User: A phenylalanine sits midway along a strand of my target, a Roadblock/LAMTOR2 domain-containing protein from Gammaproteobacteria. How does this 64-residue minibinder meet it?

Target: MSARVMPPELIAAFDEEIRRLHARVSGVIGCVLATTDGRRVSAVVDNEADPQRVSAMVGSIVALGETIGREVMIGRTQFVAVSAVDGTILLQRVPARRDLLVVGTLARRHTNLGILLHETGITAEAAARTFDAWLGHDQPPA

Starting binder: DDVRVTVTRRPDGSYLFRYEFYDDDGNVTTIEIAIDAEGDDEEVIRERATANALLFADWLRRNQ

Structure prediction before any mutation:
Amino acid sequence: MSARVMPPELIAAFDEEIRRLHARVSGVIGCVLATTDGRRVSAVVDNEADPQRVSAMVGSIVALGETIGREVMIGRTQFVAVSAVDGTILLQRVPARRDLLVVGTLARRHTNLGILLHETGITAEAAARTFDAWLGHDQPPA
Amino acid sequence: DDVRVTVTRRPDGSYLFRYEFYDDDGNVTTIEIAIDAEGDDEEVIRERATANALLFADWLRRNQ
């Protein structure tokens, strides 16, 4: 069985949730939904952001999610935050029935991490509900 | 080379692992990971947090 293909309707729902996250938090430069095996599912970035910088940042978030999924097995990861001179990356588990998705945000330096965690958490929960609804519809009962 | 690792218990019972990586100019990159513990063995959790510092250092080098 090859990689699972998400239908356009599901991706559109994820796009909307990611857009809402970007709009809710000032200081967010971009948002991404990705799989733990390294696939980008949805991304929204500031119109004024350098496309090359944005591509690199999305790649970094995906690589971090992959690292969490494969190498850091101390328990269930809730979030990872990376804070540097040029900004903050926050990556948060999507709490769906399957641990396949993460939400990442890139924010300017000095963005309030507590607010970012809260708002990203809301998005992660909404994505989980959307993903679980699709999984239940598309898969036969156990 | 120079990394500081701290482990703090959060109010919800999870653990916050904080890694501080310093570059040659004195800038710091901080990685914070919140993890739900699967048991009460804090000694193992702290040992794993320390051992994982190299993994995060590798990630930083590849993604900066």
């Amino acid at each position: 069985m090859s990689a699972r293909v998400m239908p356009p309707e599901l991706i559109a729902a994820f796009d909307e949730e990611i857009r809402r996250l970007h709009a809710r938090v000032s200081g967010v430069i971009g948002c991404v939904l990705a799989t733990t095996d390294g696939r980008r599912v949805s991304a929204v970035v500031d119109n004024e952001a350098d496309p090359q910088r944005v591509s690199a940042m999305v790649g970094s978030i995906v690589a971090l999610g992959e690292t969490i999924g494969r190498e850091v097995m101390i328990g269930r990861t809730q979030f990872v935050a990376v804070s540097a001179v040029d900004g903050t990356i926050l990556l948060q588990r999507v709490p769906a029935r399957r641990d396949l998705l993460v939400v990442g945000t890139l924010a300017r330096r000095h963005t309030n991490l507590g607010i970012l965690l809260h708002e990203t958490g809301i998005t992660a929960e909404a994505a989980a509900r959307t993903f679980d609804a699709w999984l239940g519809h598309d898969q036969p009962p156990a | 080379d120079d990394v500081r690792v701290t482990v703090t218990r959060r109010p919800d019972g999870s653990y916050l692992f904080r890694y501080e990586f310093y570059d040659d100019d004195g800038n710091v990159t901080t990685i914070e990971i919140a993890i739900d513990a699967e048991g009460d063995d804090e000694e193992v959790i702290r040992e794993r947090a320390t051992a994982n510092a190299l993994l995060f250092a590798d990630w930083l080098r590849r993604n900066q």

Reply: Every structure and binding outcome here comes from computation, not measurement. That residue is target Phe79, touched by binder Leu16 and Ala34. The binder's third strand pairs with the target's Arg76 to Ser83 stretch through backbone hydrogen bonds, while its helix sets Trp59 against target Ser60, Ala63, Leu64 and Val82. This binder is the parent sequence until a mutant improves on it.

User: Might the I31V mutant be expected to bind more poorly?

Reply: No, predicted binding is similar. On the third strand, the shorter valine still reaches target Val82, so isoleucine's extra carbon seems dispensable. Binder Leu55 loses touch with target Glu71.

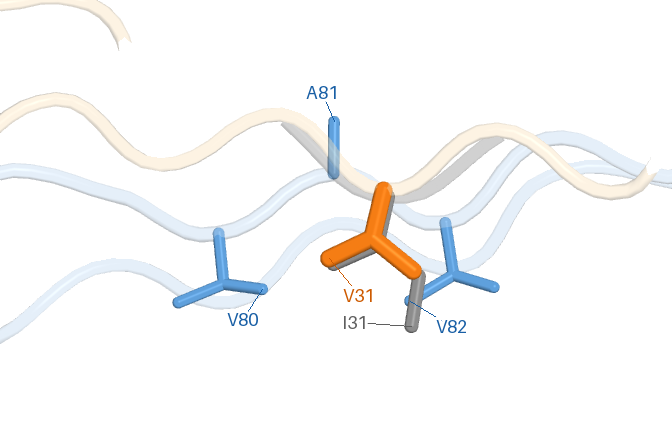
I31V near target Val80, Ala81 and Val82, with the old side chain gray, the new one orange and target residues blue. Throughout, dashed lines are the polar contacts of just the one model drawn; only those that persist from model to model count as bonds in the text.

User: Could E32L cost the binder some of its grip?

Reply: No, the modelled grip stays as before. Leucine keeps this third-strand position's backbone hydrogen bond to target Ala81, suggesting that glutamate's charge matters little. Binder Leu60 replaces Trp59 against target Val82.

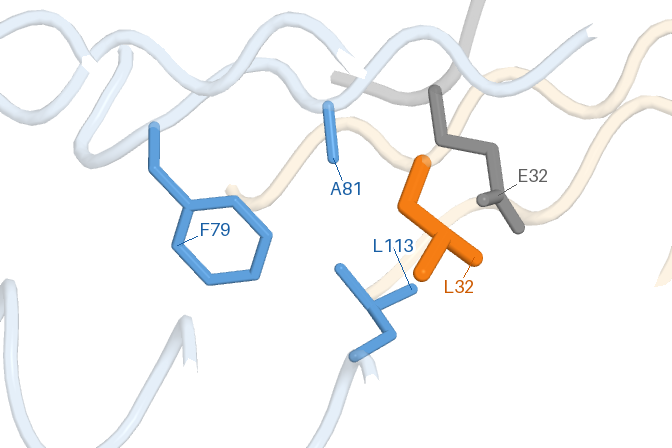
E32L beside target Phe79, Ala81 and Leu113.

User: Is V28L harmful or helpful to the complex?

Reply: Neither; it is predicted to be roughly neutral. Valine, early in the third strand, only grazes target Ser83 and Ala84. Leucine also brushes target Val85, apparently burying too little surface to matter.

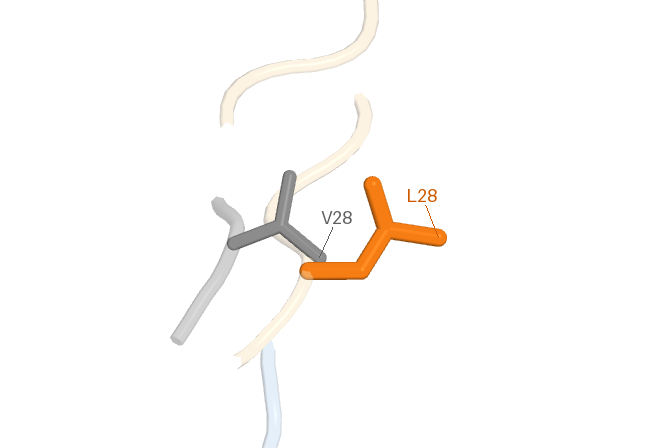
V28L, with no target residue near enough to draw.

User: Would N63L likely compromise the binder's hold?

Reply: Unlikely; the computed hold stays the same. At the helix's end, asparagine rests against target Ser60, whereas the nonpolar leucine meets target Ala56, seemingly an even trade.

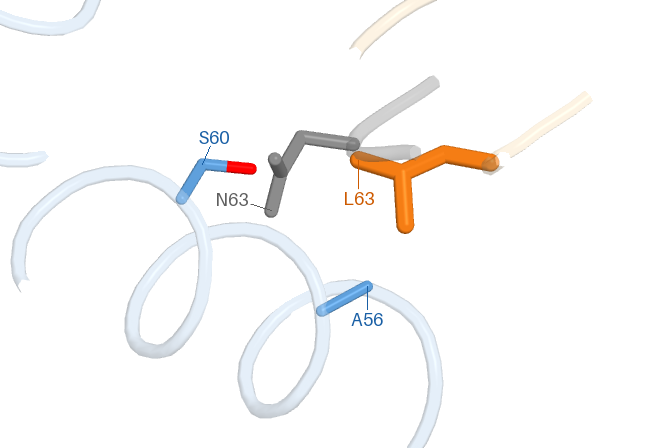
N63L near target Ala56 and Ser60, with the old binder laid onto the new pose.

User: Might I35T weaken binding?

Reply: No, similar binding is expected. Isoleucine on the third strand lies against target Ile74 and Gly75. Threonine instead hydrogen-bonds to the Ile74 backbone, which may offset the lost nonpolar contact.

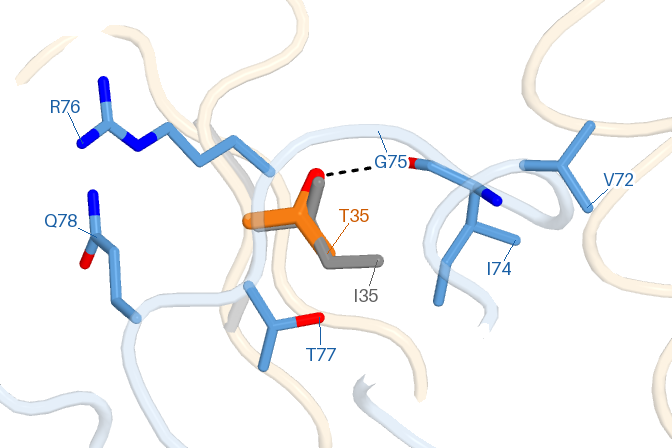
I35T among target Val72, Ile74, Gly75, Arg76, Thr77 and Gln78.

User: Could E32P loosen the grip?

Reply: Yes, the predicted grip loosens greatly. Proline touches target Phe79 and Ala81 and keeps a backbone bond to Ala81, while binder Asp36 gains a salt bridge to target Arg93. However, binder Asn27, Thr29 and Ile31 lose target Val85, Ala84 and Val82, respectively. Proline lacks an amide hydrogen and restricts the backbone, so it probably distorts the paired strand. The parent sequence keeps Glu32.

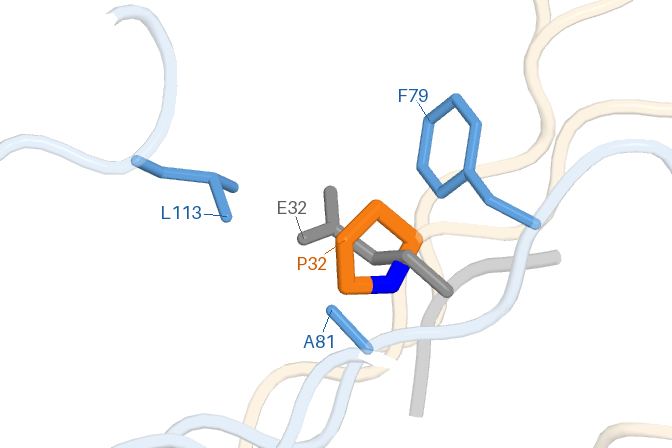
E32P beside target Phe79, Ala81 and Leu113.

User: Does E38N harm or help the complex?

Reply: Neither, by prediction. Glutamate, in the loop after the third strand, has no steady partner, and the uncharged asparagine merely skims target Arg76.

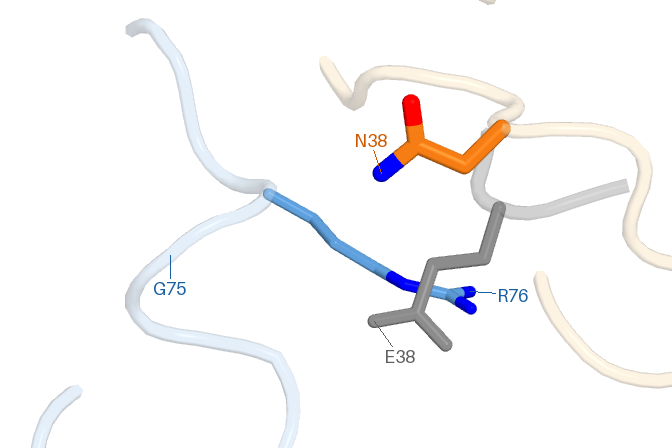
E38N near target Gly75 and Arg76.

User: Would E32T be likely to undermine the hold?

Reply: No, the modelled hold is about the same. Threonine, whose branched shape suits strands, retains the backbone bond to target Ala81 and adds contact with target Phe79, while binder Thr29 loses target Ala84.

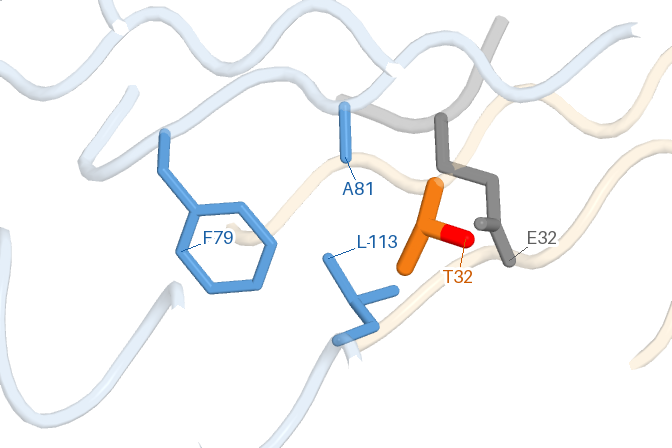
E32T beside target Phe79, Ala81 and Leu113.

User: Should I expect poorer binding from L55F?

Reply: No, computed binding is similar. Leucine on the helix leans on target Glu71, whereas phenylalanine finds no lasting contact despite its size. The original contact probably contributes little.

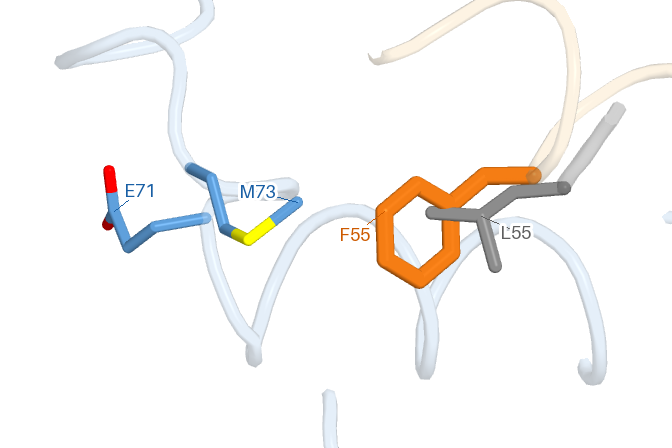
L55F near target Glu71 and Met73.

User: Could L55E cost some grip?

Reply: No, the expected grip is much as before. Glutamate sits near the like charge of target Glu71, but both it and binder Phe56 gain contact with target Thr67, perhaps balancing the repulsion.

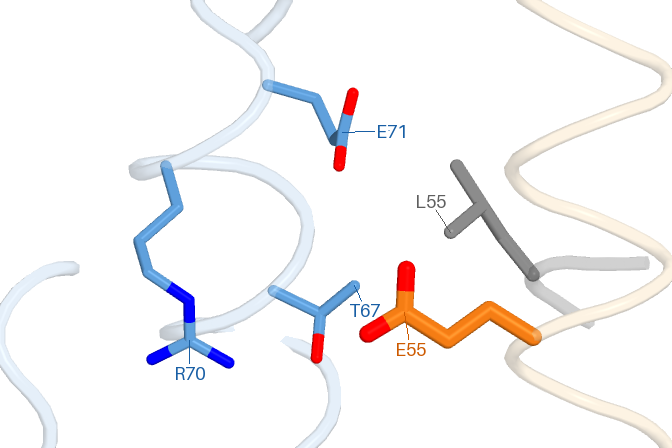
L55E near target Thr67, Arg70 and Glu71.

User: Is E32Q helpful or harmful?

Reply: The prediction is roughly neutral. Glutamine removes the charge and preserves the backbone bond to target Ala81. As with leucine and threonine, a residue that can sit normally in the strand appears sufficient.

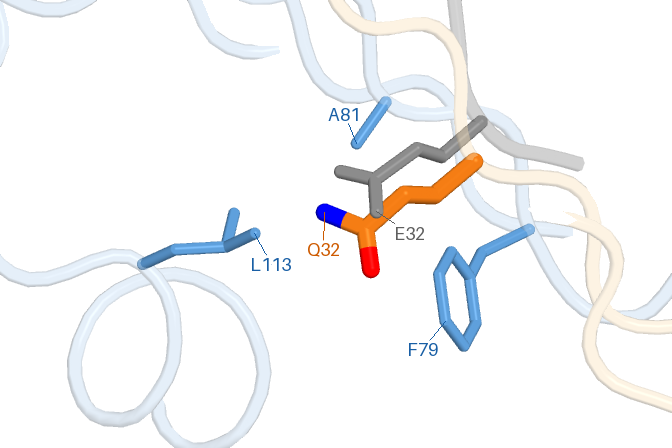
E32Q beside target Phe79, Ala81 and Leu113.

User: Would V28P likely compromise the hold?

Reply: Unlikely; the predicted hold stays the same. Like valine, proline only grazes target Ser83 and Ala84, and it also brushes Val85. Unlike position 32, this position makes no backbone bond to the target, which may explain the tolerance.

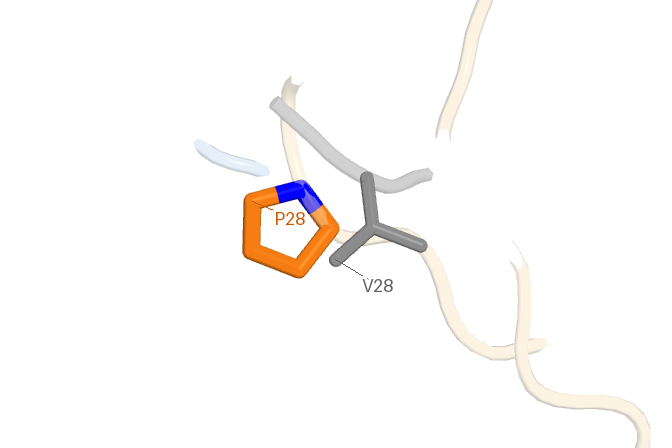
V28P, with no target residue close enough to show.

User: Might the G39N mutant bind more poorly?

Reply: No, similar binding is expected. Neither glycine nor asparagine at this loop position contacts the target steadily, and the other contacts persist. The starting binder remains the parent sequence.

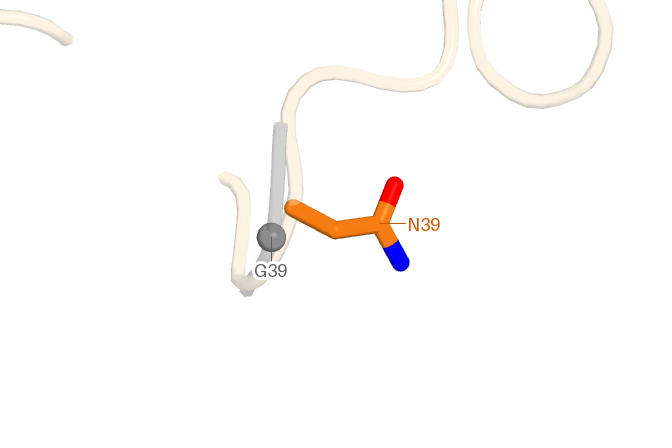
G39N, with no target residue within drawing range.

User: Could G39T cost the binder some grip?

Reply: No, the predicted grip tightens. Threonine has no steady target contact either, but binder Glu38 gains a backbone hydrogen bond with target Ile74, and binder Asn52 meets target Met73. The effect is presumably indirect: branched threonine may shape the loop in a way that glycine and asparagine do not. This mutant becomes the parent sequence.

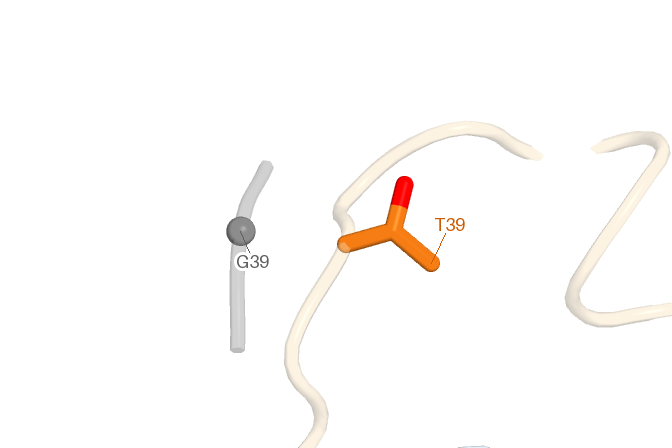
G39T, with no target residue near enough to draw.

User: Is L16M harmful or helpful on that background?

Reply: Neither, as modelled. On the second strand, methionine covers target Phe79 as leucine does, so either nonpolar side chain seems adequate. Some contacts elsewhere lapse, including binder Asn52 with target Met73. The parent sequence keeps Leu16.

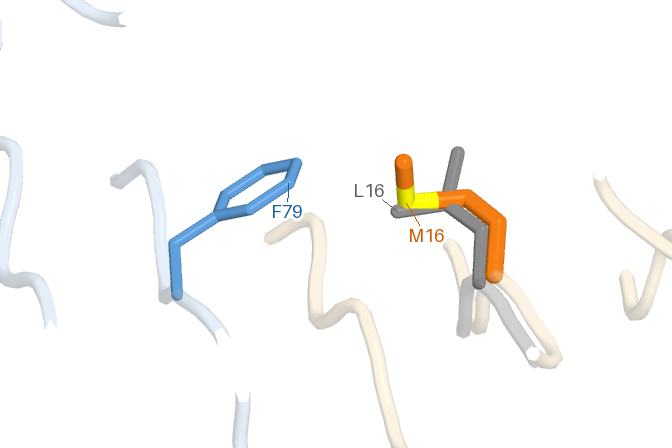
L16M beside target Phe79.

User: Would A37Y likely compromise the hold?

Reply: Unlikely; the hold is predicted to tighten. Alanine in the loop touches target Ile74, while tyrosine spans both Ile74 and Gly75, and binder Phe56 gains target Val80. The ring's broader coverage plausibly outweighs the losses: binder Glu38 and Ile45 part from target Ile74, and binder Ala34 from its packing against target Gln78. The substitution is kept.

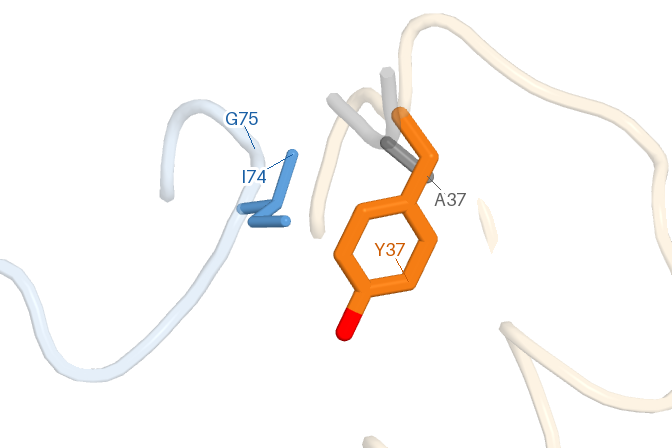
A37Y beside target Ile74 and Gly75.

User: Which design comes out best, and what does this target want from a binder?

Reply: The best predicted binder, with a confidently modelled interface, carries G39T and A37Y: DDVRVTVTRRPDGSYLFRYEFYDDDGNVTTIEIAIDYETDDEEVIRERATANALLFADWLRRNQ

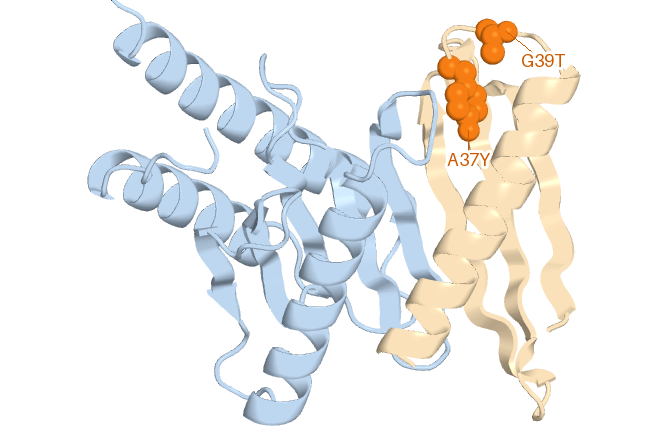
The whole final complex, with the target pale blue, the binder pale orange and the side chains of G39T and A37Y as orange spheres.

The predictions favor a regular strand, with binder Thr30, Glu32, Ala34 and Asp36 bonding to the target's backbone between Arg76 and Ser83. Nonpolar side chains flank this pairing: binder Ile31 meets target Val82, Ile33 meets target Val80, and leucine or methionine at 16 covers target Phe79. Polar binder residues Arg10, Asp12 and Asp36 hydrogen-bond to target Gln78. On the binder's helix, aromatic Phe56 and Trp59 cover the patch around target Leu64, though no substitution tests them.

The predicted gains come from the loop after the third strand: threonine at 39 and, on that background, tyrosine at 37 against target Ile74 and Gly75. Binder positions 28, 31, 35, 38, 55 and 63 tolerate the substitutions tried without benefit. Position 32 accepts charged, polar or nonpolar side chains, but the predictions strongly disfavor proline there, in the middle of the paired strand.